# Mutating a minibinder against a PRC-barrel protein

The target is a PRC-barrel domain-containing protein from Streptomycetaceae.

Target sequence: MMLFTQAQGLPVITADEAEPLGRVESLTIDAHTRSIACLRLSQAPKHAAAIAWDAVEAVGPDAVIVRSRTATDPGQNTFPTHHEALGRRVLTEDGTSHGTVKDIAFDNTTGQLRTLYTALGDIRGDRLLGLGSYAVVVRADPSLTKSPQP

Starting minibinder: SALRRMLARLIEPGLSAETFMARAREVLPVLKEQDRETYRHLSEIFKNPPRTAGEHTNQRLQAGAVVRIWMKQN

This is the structural model for those sequences.
Amino acid sequence: MMLFTQAQGLPVITADEAEPLGRVESLTIDAHTRSIACLRLSQAPKHAAAIAWDAVEAVGPDAVIVRSRTATDPGQNTFPTHHEALGRRVLTEDGTSHGTVKDIAFDNTTGQLRTLYTALGDIRGDRLLGLGSYAVVVRADPSLTKSPQP
Amino acid sequence: SALRRMLARLIEPGLSAETFMARAREVLPVLKEQDRETYRHLSEIFKNPPRTAGEHTNQRLQAGAVVRIWMKQN
């Protein structure tokens, strides 16, 4: 189990030659599979910006290990235009606000999303319906309604 | 207002993808003139054409979010 904010800034190194490829700038999400789609890199060549999750060999506390340099690709044509979730507004499908995404927990072996953390409560990853440039959209849940009435 | 009505029609349930896109294209120039920030959000959502049914659904969820926030502010 790992957080997106723990993964950000980690060095990305190849398993085959221990070659540095850059650092994790952000993680993108596939809202259909509710899993990490790719890692976006900083300090990488101009258009070698992404590594697909299936090329990731390990995510540890100190580094991300990928199979080889050939694991990099441009990524943009495979994923939504705005696929970074941290700081994004959270709305239920009926338009009720659920704050903003503070962090995301994922299984660092499988890439499956487990929990979206917001100031207004934790959201199970299986409630994720969509992610785009404007909002994270989640399934409505009456248990998240804040009522002051006893 | 005409803008409120156009935006409400964009989020009607049951629109075909074709009708949804037609209404989006209709409201964008009005937004560009009257609310550039909302225009920027919708323009970004429509920047990349959807390739799958899932991408169509996600685009619609995003546009709905923009409209609902606009409605709360106006």

All structures and binding effects described here are computed, not measured.

## 1. p.Val66Ile

The binder mutation p.Val66Ile is predicted to impair binding. Val66, in helix 4, rests against target Tyr134, whereas the variant cannot be placed reliably. The extra methylene may crowd this contact. The starting design remains the parent, the best design so far.

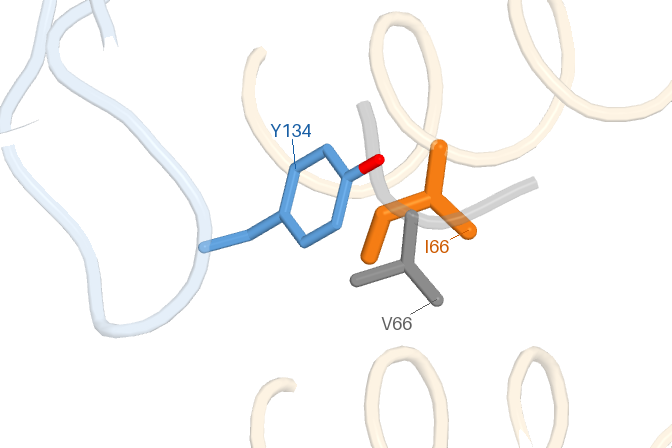
Binder p.Val66Ile near target Tyr134, with the old side chain gray, the new one orange and the target blue. Each close-up shows one of several predicted models, with close polar atoms joined by dashes; the description keeps to bonds found in a majority of the models.

## 2. p.Arg68Lys

With p.Arg68Lys, the variant ranks far better and becomes the parent. Arg68 in helix 4 lies against target Asp94 and Gly95. Lysine keeps the Asp94 contact and hydrogen-bonds to the target's Glu93 backbone, suggesting that its compact charged tip suits this acidic loop. Neighbors adjust too: binder Ala65 and Ile69 leave target Tyr134 and meet Leu91 and Gly95, respectively.

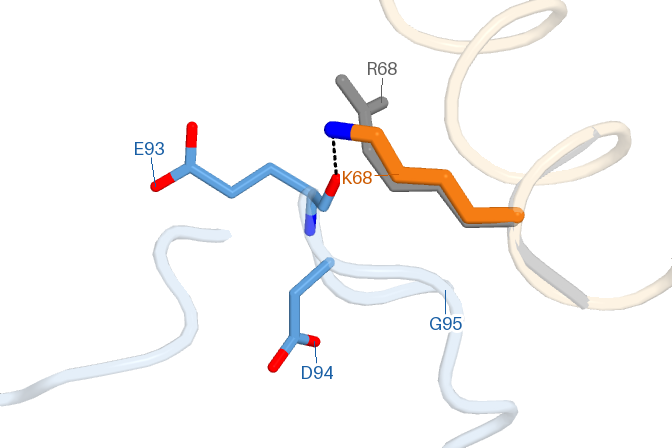
Binder p.Arg68Lys with target Glu93, Asp94 and Gly95, the old binder overlaid on the new pose.

## 3. p.Ser43Arg

Predicted binding is stronger with p.Ser43Arg, which is carried forward. Neither side chain at this helix 3 position makes a lasting target contact. Binder Lys72 gains packing against target Gly95, but the contacts offer no direct explanation.

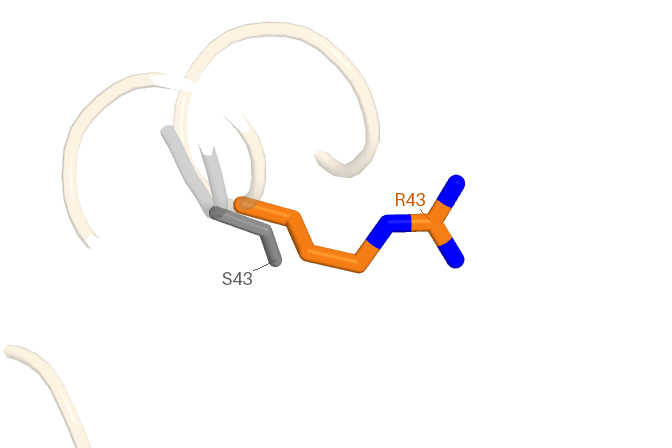
Binder p.Ser43Arg, with no target residue near enough to draw.

## 4. p.His41Glu

The p.His41Glu variant scores far below the parent. His41 in helix 3 both packs against and hydrogen-bonds to target Tyr134. With glutamate, no dependable binding mode emerges; a flexible carboxylate is probably a poor substitute for the polar ring.

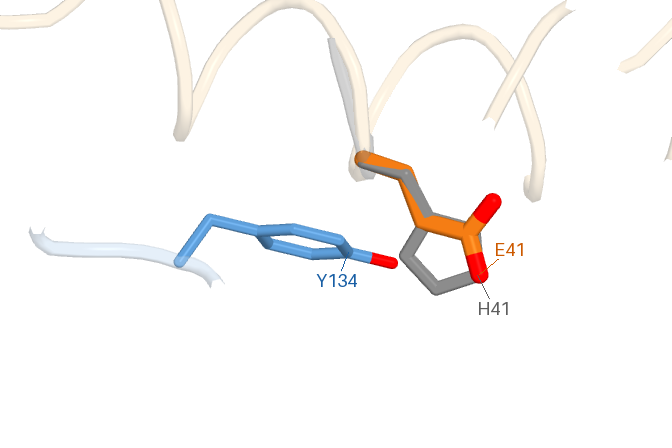
Binder p.His41Glu near target Tyr134, with the variant overlaid on the parent's pose.

## 5. p.Val66Trp and p.Lys72Arg

Together, p.Val66Trp and p.Lys72Arg in helix 4 rank worse. Trp66 retains valine's contact with target Tyr134 and adds a hydrogen bond. Arg72 gains a salt bridge to target Asp94 but loses lysine's packing against Gly95 and bond to Thr96. Binder Ile69 also leaves target Leu91. Added bulk may disturb the fit, though neither mutation can be blamed individually.

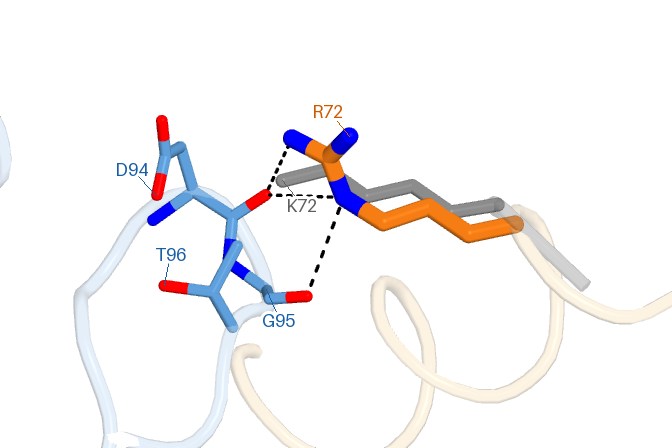
Binder p.Lys72Arg beside target Asp94, Gly95 and Thr96.

## 6. p.Ile69Tyr and p.Lys72Glu

Combining p.Ile69Tyr with p.Lys72Glu is predicted to be very harmful. In the parent's helix 4, Ile69 covers target Leu91, Gly95 and Thr96, while Lys72 bonds to the target backbone at Asp94 and Gly95. The variant's placement is uncertain. Crowding by tyrosine, or repulsion between glutamate and Asp94, could be responsible.

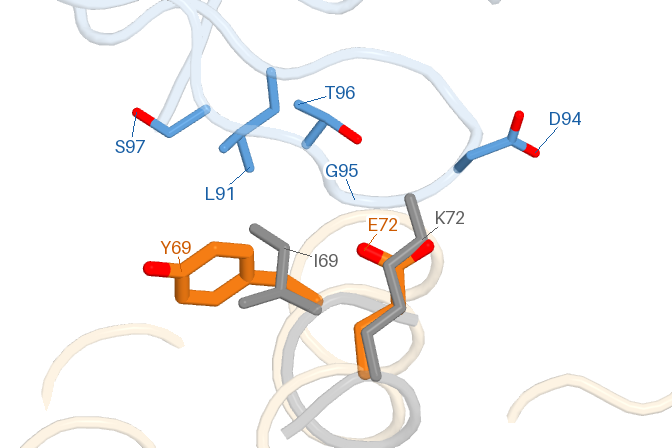
Binder p.Ile69Tyr and p.Lys72Glu with target Leu91 and Asp94 through Ser97.

## 7. p.Thr38Leu and p.Gln62Glu

The pair p.Thr38Leu and p.Gln62Glu is predicted to improve binding, and both enter the parent. Position 38 in helix 3 has no persistent target contact before or after. In helix 4, Gln62 hydrogen-bonds to the target backbone at Tyr134 and Ala135; Glu62 extends this network to Ser133. A carboxylate plausibly suits the loop's backbone NH groups, although Leu38 could also contribute, perhaps by stabilizing its helix.

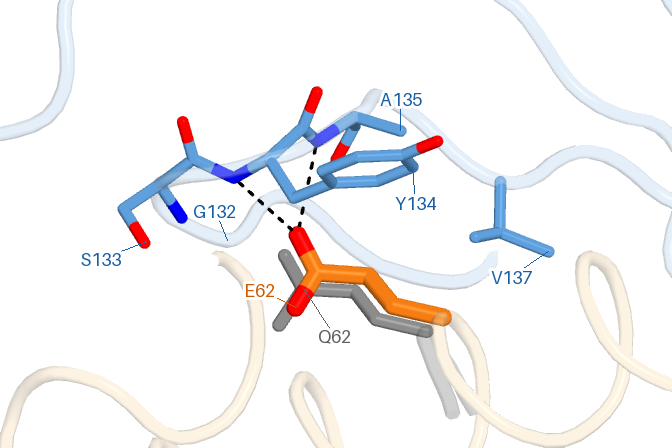
Binder p.Gln62Glu with target Gly132 through Ala135 and Val137.

## 8. p.Ala65Phe

Predicted binding is much weaker after p.Ala65Phe. The methyl group of Ala65 in helix 4 sits against target Leu91, and the variant yields no trustworthy complex. A phenyl ring probably needs more room than this close approach allows.

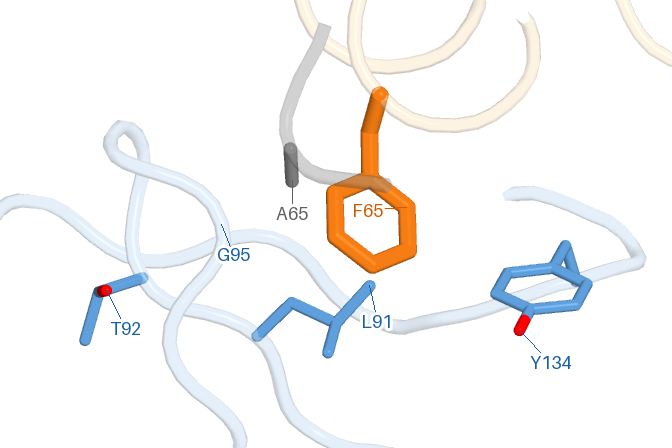
Binder p.Ala65Phe among target Leu91, Thr92, Gly95 and Tyr134.

## 9. p.Ile69Gln and p.Gln73Asn

A variant carrying p.Ile69Gln and p.Gln73Asn in helix 4 scores below the parent. Gln69 trades isoleucine's packing against target Thr96 for hydrogen bonds to Ser97 and the Gly95 backbone. Binder Lys68 and Lys72 lose their backbone bonds to target Glu93 and Gly95, respectively, which may outweigh the gain. Neither residue at position 73 engages the target consistently.

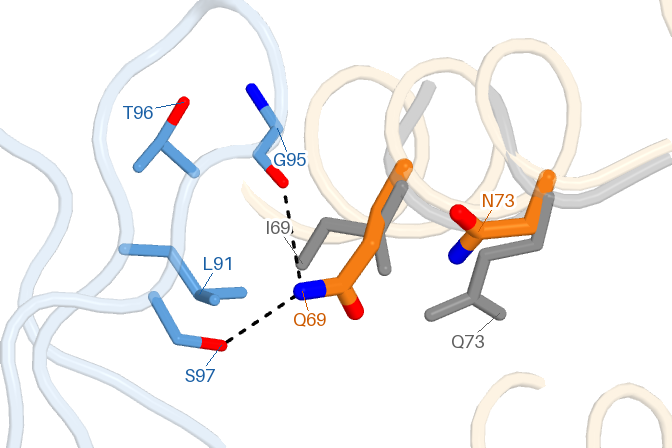
Binder p.Ile69Gln and p.Gln73Asn with target Leu91 and Gly95 through Ser97.

## 10. p.Lys72Tyr

The mutation p.Lys72Tyr is predicted to impair binding severely. From the end of helix 4, Lys72 hydrogen-bonds to the backbone of target Asp94 and Gly95, whereas tyrosine finds no stable partner. A flexible amine seems better able to reach these carbonyls than a rigid phenol.

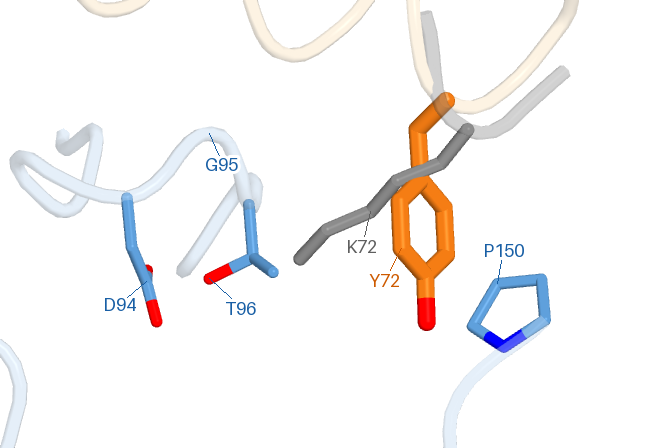
Binder p.Lys72Tyr with target Asp94, Gly95, Thr96 and Pro150.

## 11. p.Arg51Met and p.Ala65Ile

With p.Arg51Met and p.Ala65Ile, the design ranks far worse. Arg51, in a binder loop, only grazes target Pro80, while Ala65 meets target Leu91. The variant has no well-defined position on the target. Crowding at 65 would agree with the phenylalanine result, but an effect of Met51 cannot be excluded.

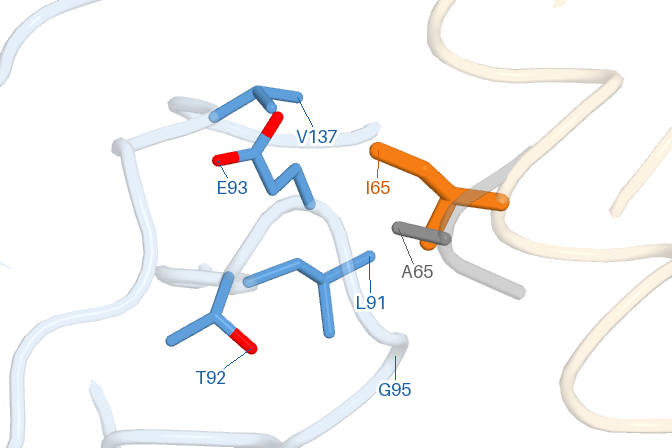
Binder p.Ala65Ile among target Leu91, Thr92, Glu93, Gly95 and Val137.

## 12. p.Leu61Ile

The p.Leu61Ile variant scores far below the parent. Leu61 in helix 4 spans the target's strand residues Leu129 and Val137; isoleucine touches only Val137. Since these side chains are isomers, shape is the likely cause: branching nearer the backbone appears to put Leu129 out of reach.

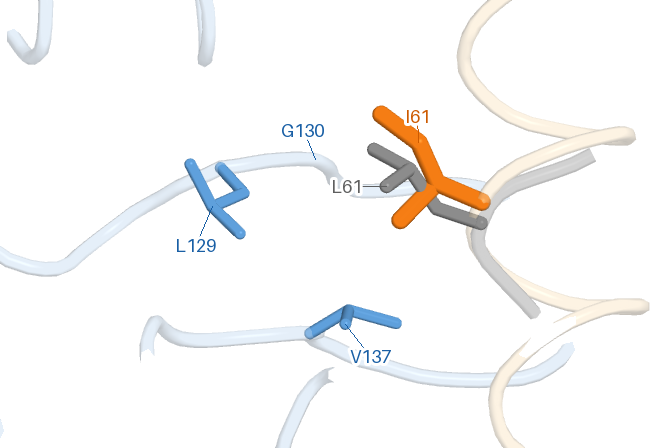
Binder p.Leu61Ile beside target Leu129, Gly130 and Val137.

## 13. p.Leu61Val

Predicted binding is far weaker with p.Leu61Val. The shorter valine also keeps target Val137 and loses Leu129. New contacts elsewhere, including binder Thr57 against target His32, do not compensate. Both β-branched replacements thus suggest that hydrophobicity without leucine's reach is insufficient.

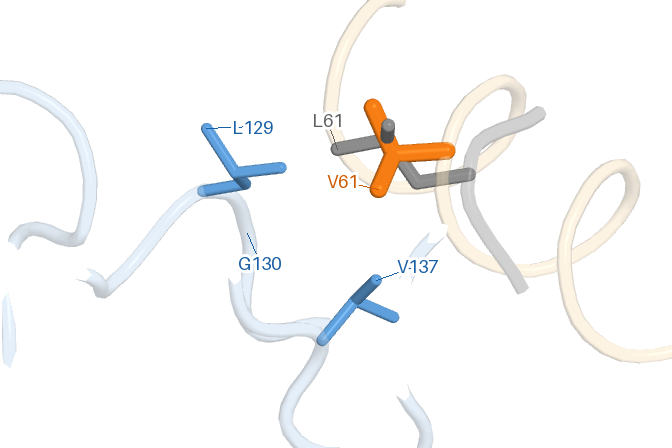
Binder p.Leu61Val beside target Leu129, Gly130 and Val137.

## 14. p.Ile69Thr

Introducing p.Ile69Thr is predicted to be very harmful. Threonine stays against target Gly95 and hydrogen-bonds to its backbone, but gives up isoleucine's contact with Thr96. The polar bond apparently cannot repay the loss of nonpolar surface over this strand.

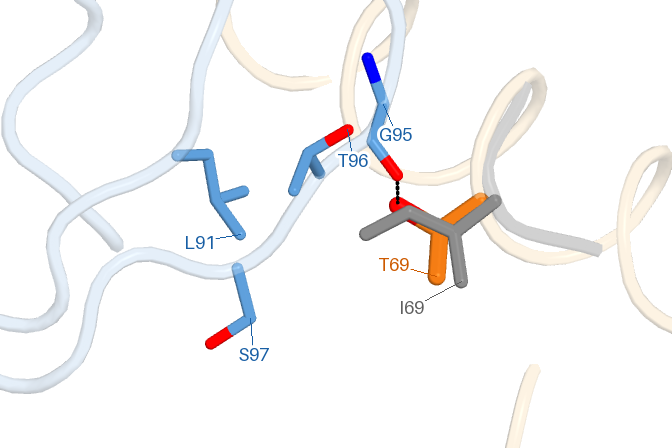
Binder p.Ile69Thr with target Leu91 and Gly95 through Ser97.

## 15. p.Glu62Gly

The design ranks far worse with p.Glu62Gly. Glu62 nestles against target Gly132 and Tyr134 and bonds to the backbone from Ser133 to Ala135. The variant cannot be positioned with confidence. Glycine removes the side chain behind these interactions and may also loosen helix 4.

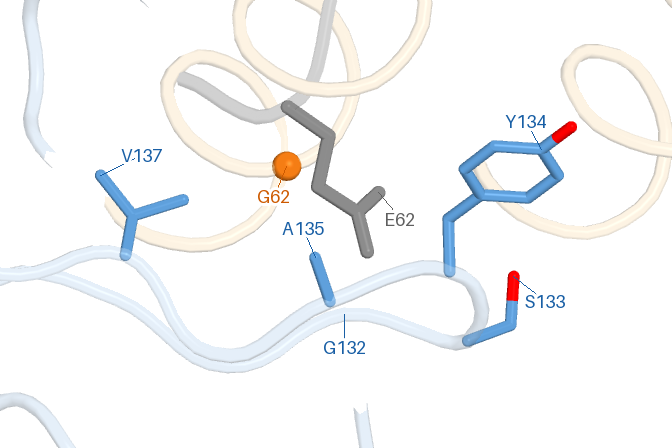
Binder p.Glu62Gly with target Gly132 through Ala135 and Val137.

## 16. p.Ile69Gln

On its own, p.Ile69Gln is predicted to impair binding. As in variant 9, glutamine bonds to target Gly95 and Ser97 but leaves Thr96, and the binder's lysines lose their bonds to target Glu93 and Gly95. These losses therefore do not require p.Gln73Asn. Satisfying the new amide may pull its neighbors out of alignment.

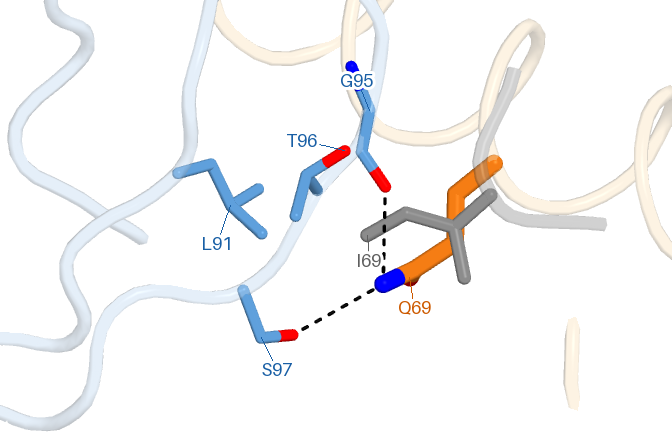
Binder p.Ile69Gln with target Leu91 and Gly95 through Ser97.

## 17. p.Ala65Tyr and p.Ile69Tyr

The combination of p.Ala65Tyr and p.Ile69Tyr scores far below the parent. One helical turn apart, Ala65 contacts target Leu91 and Ile69 contacts target Gly95 and Thr96. No reliable arrangement is found with the tyrosines. Either ring might hold helix 4 away from the target, and their effects cannot be separated.

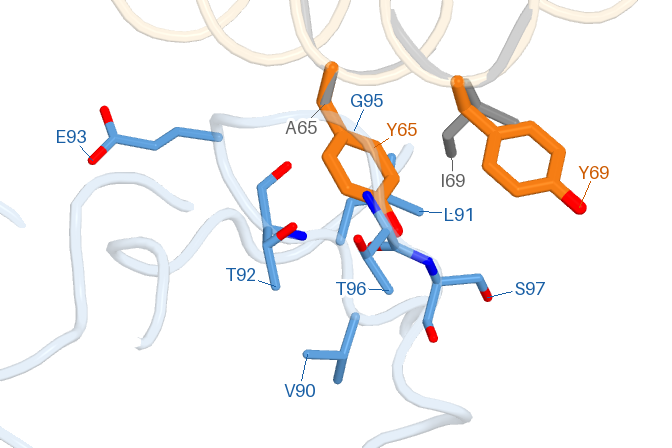
Binder p.Ala65Tyr and p.Ile69Tyr overlaid on the parent's pose, with target Val90 through Glu93 and Gly95 through Ser97.

## 18. p.His41Leu and p.Glu55Thr

Predicted binding is much weaker when p.His41Leu accompanies p.Glu55Thr. Leu41 still touches target Tyr134 but lacks histidine's hydrogen bond, and Thr55 in helix 4 loses glutamate's glancing contact with target Pro80. The salt bridge from binder Glu44 to target Arg89 also disappears. The lost polar interactions may explain the decline, but neither mutation is tested alone.

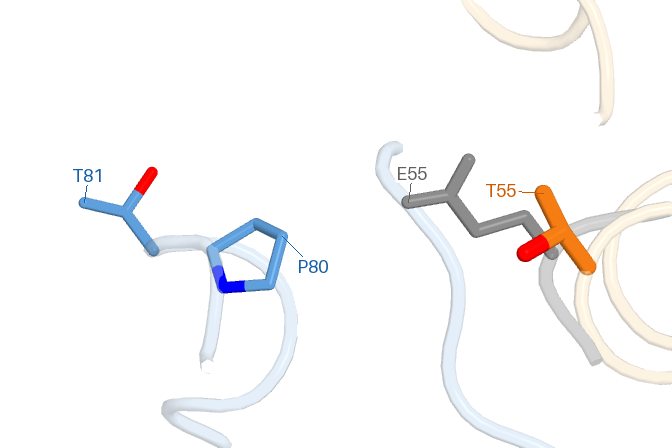
Binder p.Glu55Thr near target Pro80 and Thr81.

## The final design and what the predictions favor

Variant 7 is the best overall. It carries p.Thr38Leu, p.Ser43Arg, p.Gln62Glu and p.Arg68Lys, ranks far better than the start, and has a confidently predicted interface.

Final sequence: SALRRMLARLIEPGLSAETFMARAREVLPVLKEQDRELYRHLREIFKNPPRTAGEHTNQRLEAGAVVKIWMKQN

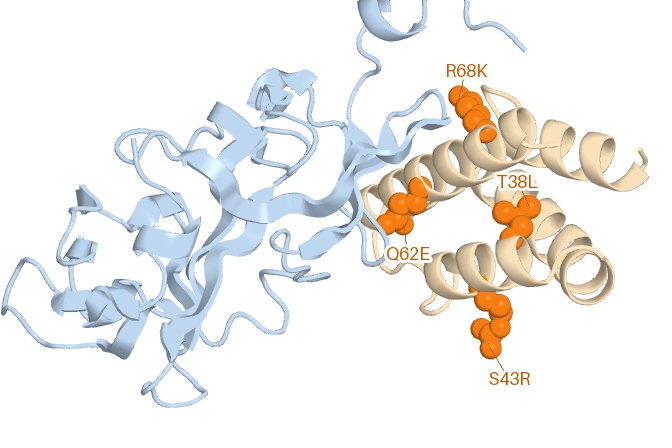
The final complex, with the target pale blue, the binder pale orange and the mutated side chains as orange spheres.

The predictions favor a binder whose helix 4 fits closely against the target's strands and hydrogen-bonds to exposed backbone. Binder Asn58 bonds to target Leu131, and Glu62 supplies an acceptor for the target's Ser133 to Ala135 loop. Lysines at binder positions 68 and 72 supply donors for the target backbone from Glu93 to Gly95, with lysine strongly preferred to arginine at 68.

Among these polar anchors, the binder's favored nonpolar residues are leucine at 61, a small alanine at 65, valine at 66 and isoleucine at 69. From helix 3, His41, Glu44 and Ile45 gather around target Tyr134, with histidine offering both a ring and a hydrogen bond, and Glu44 pairing with target Arg89.

The predictions argue against glutamate at binder position 41, β-branching at 61, glycine at 62, added bulk at 65 or 66, polar replacements at 69 and tyrosine at 72. A new hydrogen bond appears to be a poor bargain when it costs the packing and backbone bonds already in place.